The surface this binder covered was mostly loop, with a short helical stretch and a little strand, and it displayed acidic side chains alongside tyrosines and small nonpolar residues. It belonged to a glycosyl transferase family 28 C-terminal domain-containing protein from Rhodobacterales.

The target sequence, possibly a single domain of that protein: MLAVRGCVETAPEIAISEPDPELNFVRGYRNAADECQLVGETAFTVDFLDYAADLVACPTGSEAMASLMAETGALVITQTNSFSLFSIPYR

The starting design, an 88-residue minibinder: DEQFLYDLLERSMEEAGLSERKKRVARREVEEYKDKFFRIARVAIEKKLAQLSGLGLSPSEKEAIARAIVMAQAMKFMKFIIKRANEQ

In silico complex, binder last:
Amino acid sequence: MLAVRGCVETAPEIAISEPDPELNFVRGYRNAADECQLVGETAFTVDFLDYAADLVACPTGSEAMASLMAETGALVITQTNSFSLFSIPYR
Amino acid sequence: DEQFLYDLLERSMEEAGLSERKKRVARREVEEYKDKFFRIARVAIEKKLAQLSGLGLSPSEKEAIARAIVMAQAMKFMKFIIKRANEQ
Repeated sequence: MLAVRGCVETAPEIAISEPDPELNFVRGYRNAADECQLVGETAFTVDFLDYAADLVACPTGSEAMASLMAETGALVITQTNSFSLFSIPYR
Repeated sequence: DEQFLYDLLERSMEEAGLSERKKRVARREVEEYKDKFFRIARVAIEKKLAQLSGLGLSPSEKEAIARAIVMAQAMKFMKFIIKRANEQ
């Protein structure tokens, strides 16, 4: 079995997009393959963070974005060039 | 460093009139979220100092700005903690 480490994975074109420069992706939000990413604390995101919520970035217009909105009812709170951001309250 | 946060918590809980049960909840919630508080405070400080980088601030001026930002963030954090304690 081939294990490739330390480089960009060769994956189908549905692989996780690189973040815009002002974002820091922590992990896929709903699962590791989720195009919607949990974002960390940066100079851009610090103004949108909520202690009781996850800040999540989805590729704008993606199916992942649509499903996140349908599942959570969340609305876009801000955008970067390629991503729409959501604040998802903890359960 | 963390001690100031707990000192502020005790004062905030007293001002909010929390019961002893709710005070225990609040202390637990601070433990749960304090790492996030410090991460947010650090980023907020770095952002402000970067915005002011052209002013040639002295180390003591930078420290004063950092302390002000930490306190402002701590007040927001305490509002969140008190709210969570009251919800339980």

The binder's second helix ran across target residues from E41 to A53 and also reached target Y90, while its third helix met target Y51 and A52. All structures and binding effects here were computed and would need confirming by experiment. Each variant was made from the best design so far, which I call the working design, and edited positions always refer to the binder.

The first variant combined K to I at position 36 with V to Y at position 43. Binder K36 had hydrogen-bonded to target Y90 and the backbone of target D50, Y51 and A53, while V43 sat against target E41, T42 and V46. Relative to the starting design, the pair was predicted to be detrimental to binding. No reliable bound arrangement emerged, so lost hydrogen bonds and crowding by the tyrosine both remained possible causes.

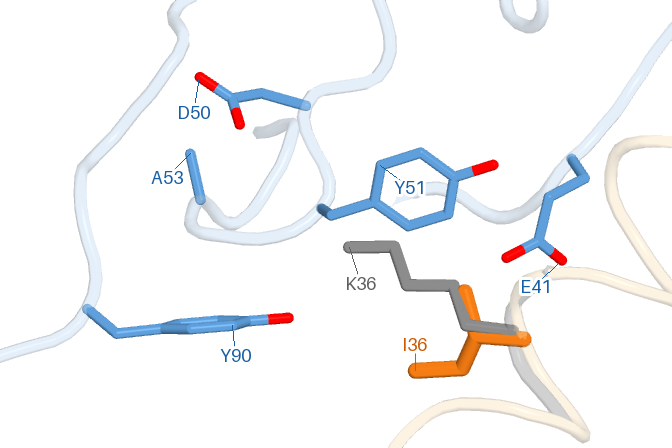
K to I at position 36, overlaid on the earlier design's pose, with the old side chain gray, the new one orange, and target E41, D50, Y51, A53 and Y90 blue. Each close-up shows one of several predicted models, with close polar atoms joined by dashes; the discussion ignores those that don't recur across predictions.

Next came Y to H at position 33 and Q to E at position 73. Binder Y33 had leaned on target Y51 and Y90, and Q73 had hydrogen-bonded to target Y51. In the prediction this variant looked like a better binder, and it became the working design. H33 made no lasting contact, E73 kept the hydrogen bond, and binder K36 lost its bond to the target Y51 backbone. A carboxylate may accept a tyrosine's hydrogen bond better than an amide, though neither edit was tested alone.

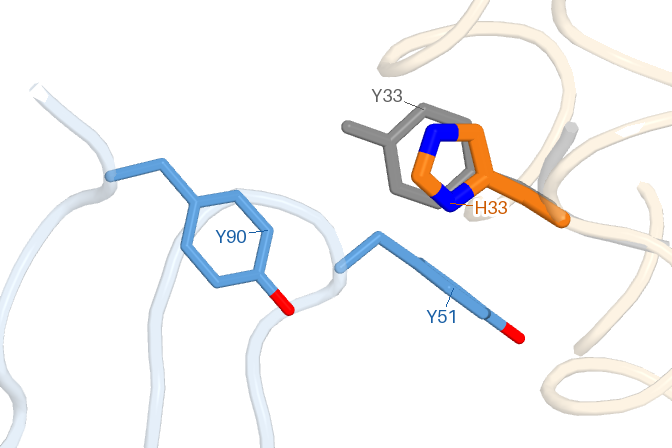
Y to H at position 33, with target Y51 and Y90.

R to I at position 39 was paired with F to I at position 80. Binder R39 had formed a salt bridge with target E41, and F80 had covered target Y51 and A52. Had these edits been adopted, the target would have been held far more weakly, by the prediction. The variant could not be placed with confidence, plausibly in part because isoleucine offered the glutamate no charge.

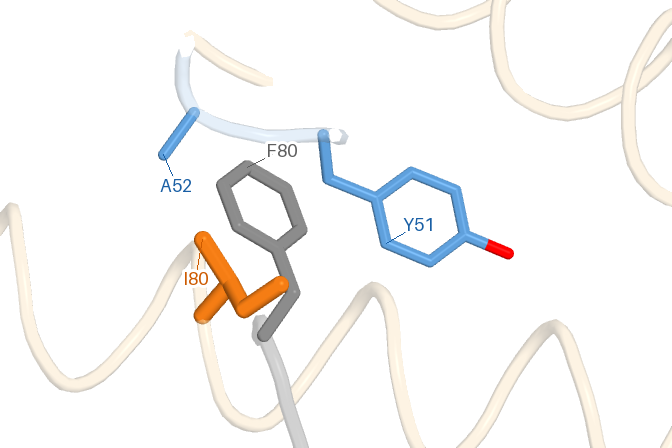
F to I at position 80, with target Y51 and A52.

Another variant carried A to S at position 44 and E to T at position 73. The alanine had grazed target V46, and the glutamate had hydrogen-bonded to target Y51. The computed verdict was affinity-reducing. S44 still only brushed the valine, T73 hardly reached the tyrosine, and binder F37 lost contact with that same ring, although H33 gained target Y90. Threonine was probably too short to keep the hydrogen bond.

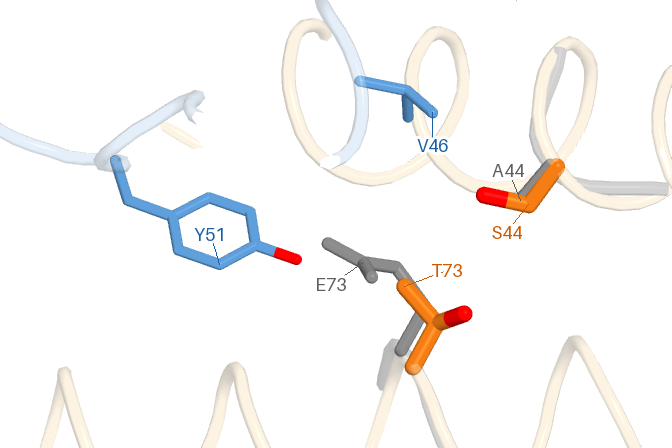
E to T at position 73 and A to S at position 44, with target V46 and Y51.

K to I at position 36 returned alongside K to Y at position 47. Binder K36 had bonded to target Y90 and the target D50 backbone, while K47 had bonded to the target A43 backbone and formed a salt bridge with target D47. As for this pair, the binder ended up with much worse predicted binding. There was no dependable pose to inspect, but stripping positive charge from a helix facing an acidic surface was a likely cause.

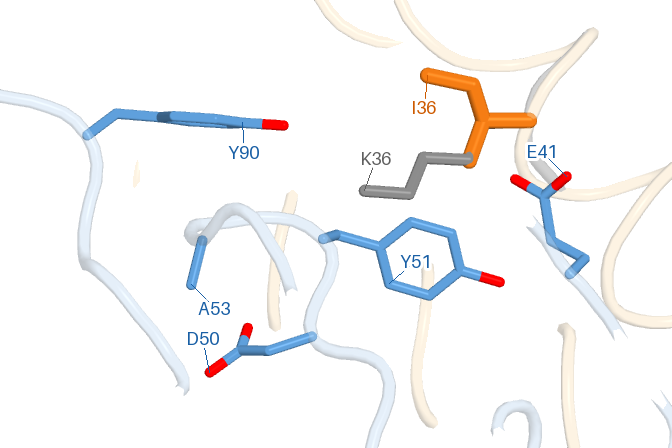
K to I at position 36, overlaid on the earlier design's pose, with target E41, D50, Y51, A53 and Y90.

A to K at position 44 came with F to P at position 80. The alanine had just reached target V46, and the phenylalanine had rested on target Y51 and A52. With these edits the modelled complex formed about as readily, and the working design stayed. P80 had no stable contact, but binder K44 and I40 both settled against target V46, and H33 met target Y90. Gains along the second helix may have offset the loss on the third.

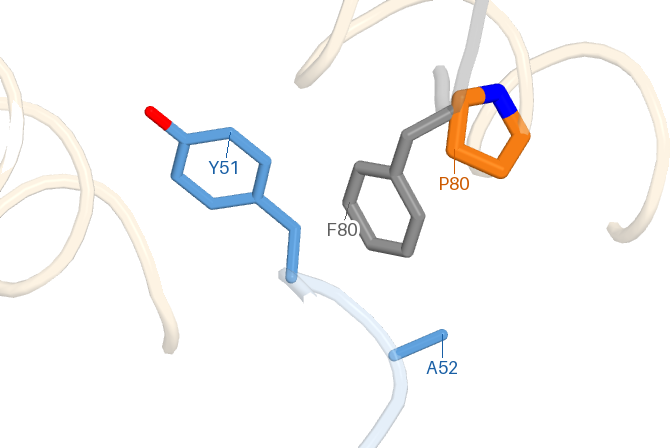
F to P at position 80, with target Y51 and A52.

D to S at position 1 was then combined with A to K at position 44. The aspartate, in a loop, had made no consistent target contact, and the alanine had skimmed target V46. The pair was predicted to be beneficial for binding, and both edits were carried forward. S1 stayed out of the interface, while binder K44 and I40 again lay against target V46. Lysine's long hydrocarbon stem could cover a valine and its charge could suit the acidic surroundings, but a contribution from S1 was not excluded.

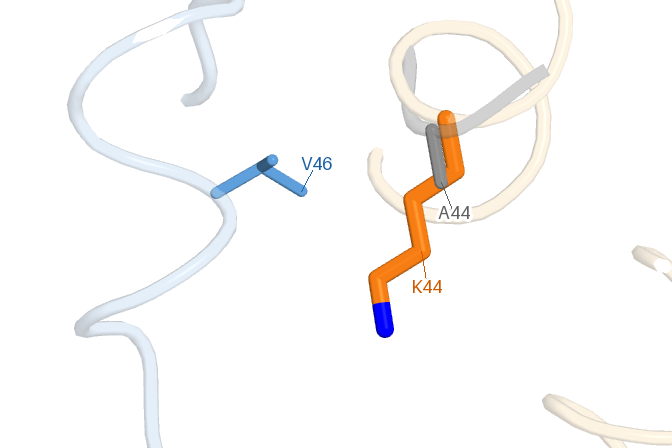
A to K at position 44, with target V46.

The following variant had F to Q at position 37 and R to D at position 39. Binder F37 had lightly touched target Y51, and R39 had paired with target E41. It looked, computationally, like a far worse binder than the working design. No trustworthy pose was found. An aspartate facing a glutamate would be expected to turn attraction into repulsion, though the share due to Q37 was unknown.

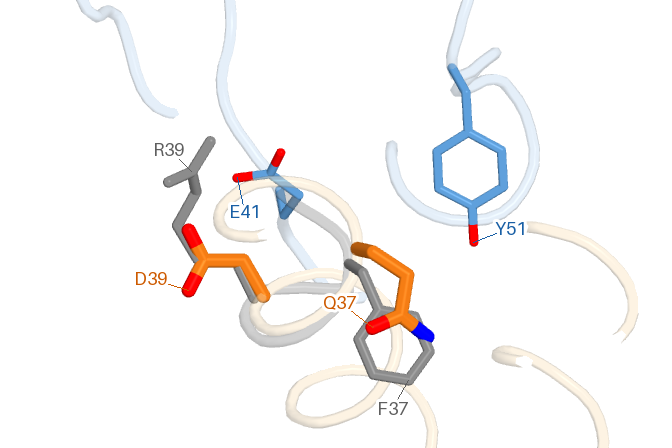
R to D at position 39 and F to Q at position 37, with target E41 and Y51.

K to V at position 36 was tried alone. The lysine had lain along target Y51 and hydrogen-bonded to the backbone of target D50 and A53. With valine adopted, the target was expected to be held more weakly. V36 kept the tyrosine contact but made no hydrogen bonds, suggesting that lysine's amino group mattered beyond the packing its stem supplied.

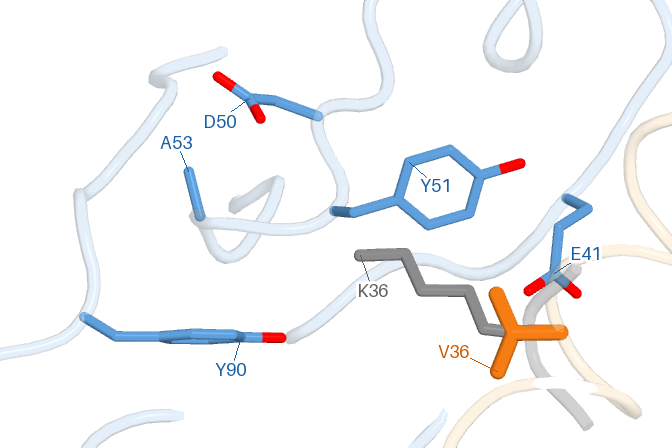
K to V at position 36, with target E41, D50, Y51, A53 and Y90.

K to A at position 44 and E to Q at position 73 restored the starting residues there. The lysine had covered target V46, and the glutamate had hydrogen-bonded to target Y51. The prediction marked this pair as affinity-reducing. A44 lost hold of the valine, whereas Q73 still made the hydrogen bond. The missing packing, a weaker neutral hydrogen bond, or both could have been responsible.

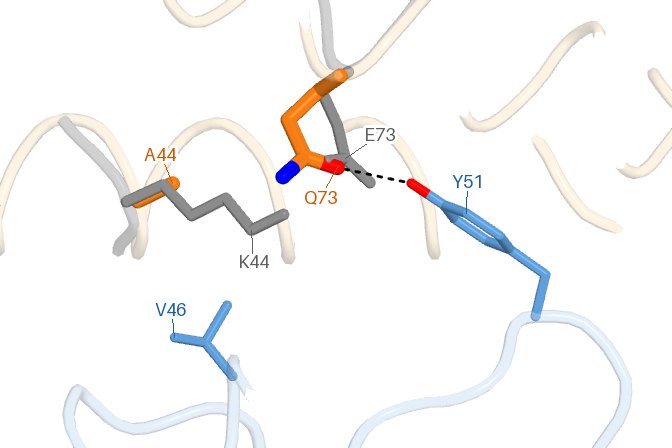
E to Q at position 73 and K to A at position 44, with target V46 and Y51.

E to L at position 73 accompanied F to I at position 80. Binder E73 had bonded to target Y51, and F80 had spanned target Y51 and A52. As for these edits, the binder ended up binding worse in the model. L73 only grazed the tyrosine, and I80 touched it but missed the alanine, while H33 picked up target Y90. Nonpolar side chains near the tyrosine apparently did not replace the particular contacts given up.

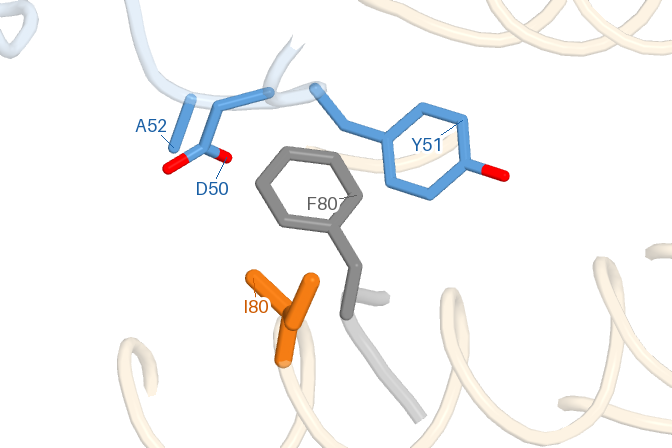
F to I at position 80, with target D50, Y51 and A52.

R to Y at position 39 was a single edit to the arginine that lay against target E41 and formed a salt bridge with it. Upon this edit, the complex was predicted to form much less readily. The binder had no convincing placement. With nothing else changed, this was the clearest sign that the arginine mattered, probably for its charge.

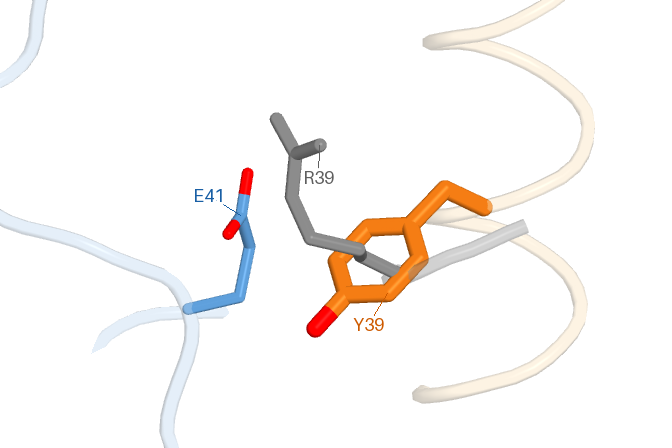
R to Y at position 39, with target E41.

V to F at position 43 was joined by M to E at position 75. The valine had nestled among target E41, T42 and V46, and the methionine had no regular target contact. The pair was predicted to be strongly detrimental to binding. F43 touched the same residues and E75 stayed uninvolved, so the contacts did not explain the drop. An oversized ring or the added negative charge might have contributed.

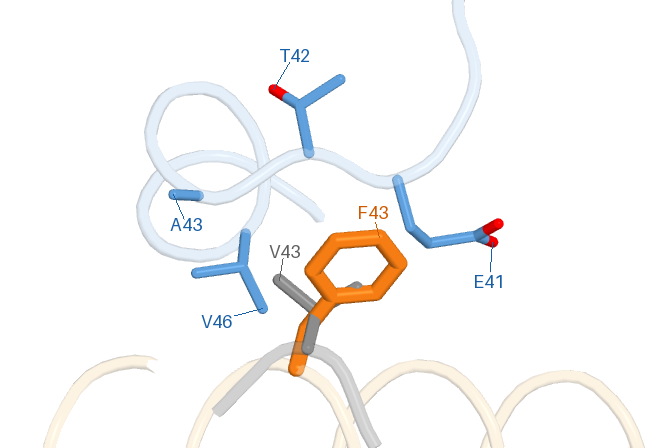
V to F at position 43, with target E41, T42, A43 and V46.

V to I at position 43 added one carbon to the side chain facing target E41, T42 and V46. In the model this variant looked like neither a better nor a worse binder, and valine stayed. I43 kept those neighbours, but binder K36 lost its bonds to the target backbone and R39 lost its packing against target E41. The extra bulk seemed tolerable, perhaps through a small shift of the helix.

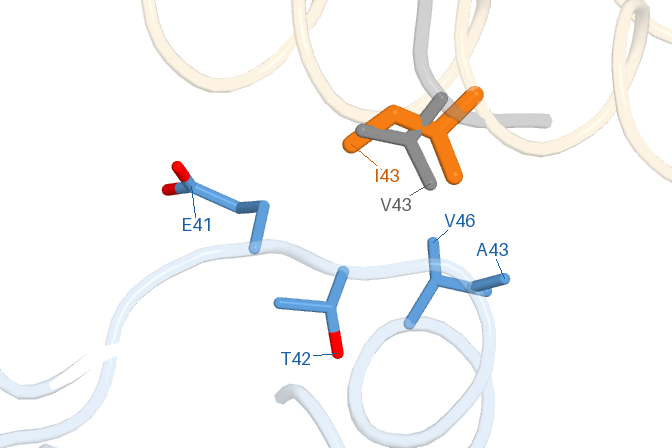
V to I at position 43, with target E41, T42, A43 and V46.

F to L at position 80 replaced the ring lying over target Y51 and A52. Had it been adopted, the predicted hold on the target would have been weaker. L80 reached only the tyrosine, although binder H33 gained target Y90. Leucine's shape may have fitted this spot poorly, since, like isoleucine, it left target A52 uncovered.

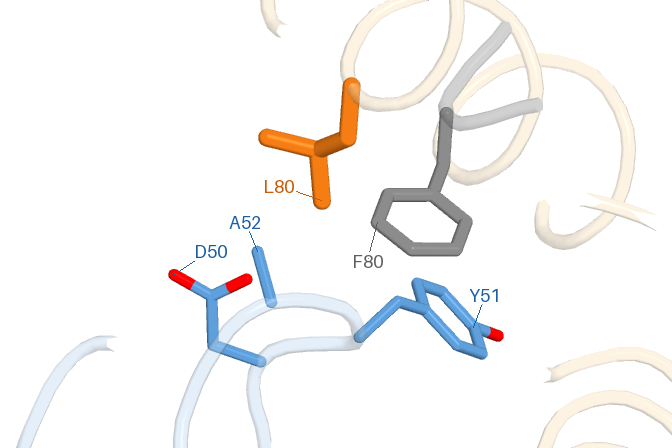
F to L at position 80, with target D50, Y51 and A52.

F to N at position 77 changed another third-helix ring, one that had pressed against target Y51. Its computed effect was sharply affinity-reducing. No bound pose could be assigned with confidence. A small polar amide was presumably a poor partner for the tyrosine's ring.

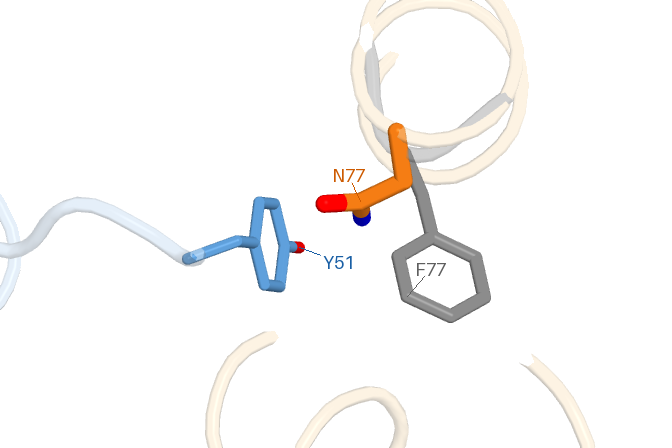
F to N at position 77, overlaid on the earlier design's pose, with target Y51.

F to V at position 77 altered the same contact with target Y51. Upon this edit, the modelled complex formed about as readily, and phenylalanine was retained. V77 still touched the tyrosine, though binder K36 lost its bond to the target A53 backbone. Set beside the asparagine result, this suggested that the position needed nonpolar character more than an aromatic ring.

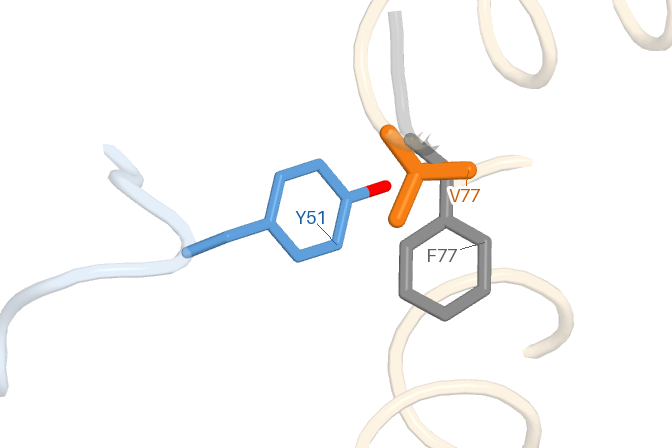
F to V at position 77, with target Y51.

R to Y at position 39 was also tried with I to Y at position 40. The arginine had paired with target E41, and the isoleucine had sat among target V46, L49 and Y51. Relative to the working design, the pair was expected to be highly detrimental to binding. It gave no credible pose. Since the edit at position 39 had done similar damage alone, little could be learned about position 40.

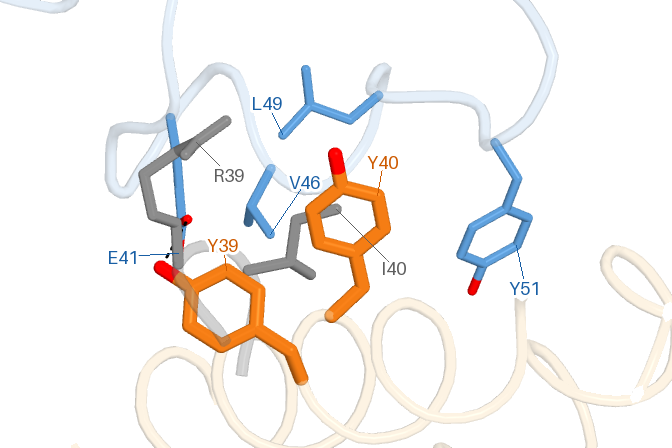
I to Y at position 40 and R to Y at position 39, with target E41, V46, L49 and Y51.

F to T at position 80 put a small, hydroxyl-bearing side chain where the ring had met target Y51 and A52. In the prediction this variant looked like a far better binder, and it became the working design. T80 kept both contacts, while binder H33 gained target Y90 and binder R84 gained target A52. Threonine may have let the third helix settle closer without giving up contacts, as leucine, isoleucine and proline had done.

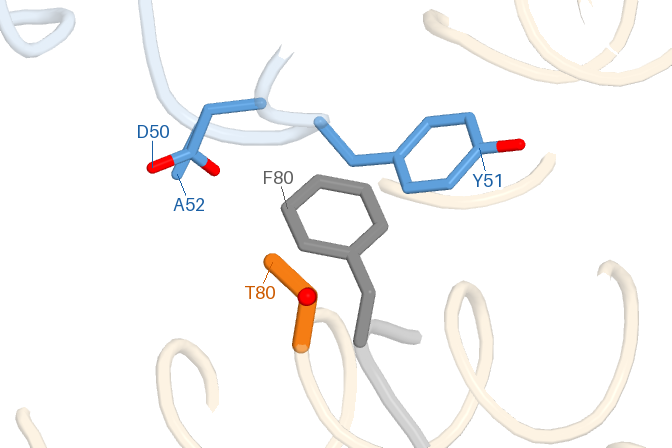
F to T at position 80, with target D50, Y51 and A52.

That variant was the best design overall: SEQFLYDLLERSMEEAGLSERKKRVARREVEEHKDKFFRIARVKIEKKLAQLSGLGLSPSEKEAIARAIVMAEAMKFMKTIIKRANEQ

It carried D to S at position 1, Y to H at position 33, A to K at position 44, Q to E at position 73 and F to T at position 80. Its interface was modelled with confidence, and its predicted binding was far better than that of the starting design.

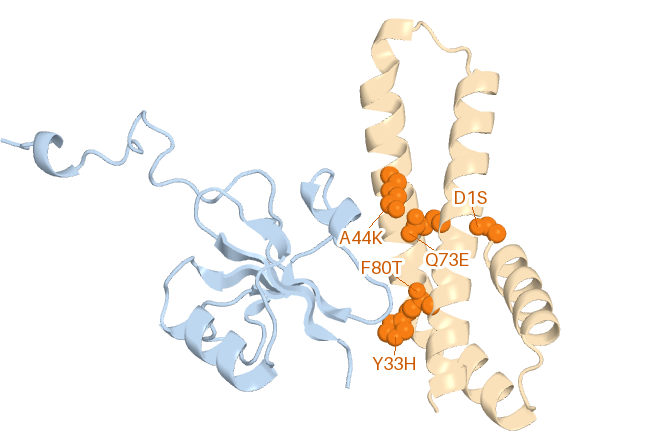
The whole final complex, with the target pale blue, the binder pale orange, and side chains that differ from the start as orange spheres.

Overall, the predictions favored long, positively charged side chains on the binder's second helix. R39 paired with target E41, K47 paired with target D47, and K36 bonded to the backbone of target D50 and A53. Single edits supported R39 and K36, whereas K47 was only changed in combination. Between them, the favored design used aliphatic packing around target V46, supplied by binder I40, a compact valine or isoleucine at position 43, and the stem of K44.

Around target Y51, the predictions favored a hydrogen-bond acceptor at position 73 (glutamate in the best design) and a nonpolar residue such as phenylalanine or valine at position 77, with binder K36, F37, I40 and K76 completing the enclosure. At position 80 they favored threonine, which touched both target Y51 and A52, with binder R84 and H33 extending the interface to target Y90. They argued against replacing R39, removing the amino group of K36, or putting asparagine at position 77 or leucine at position 80. Less certainly, because those edits came in pairs, they also argued against aromatic bulk at position 43 and against losing the hydrogen bond at position 73.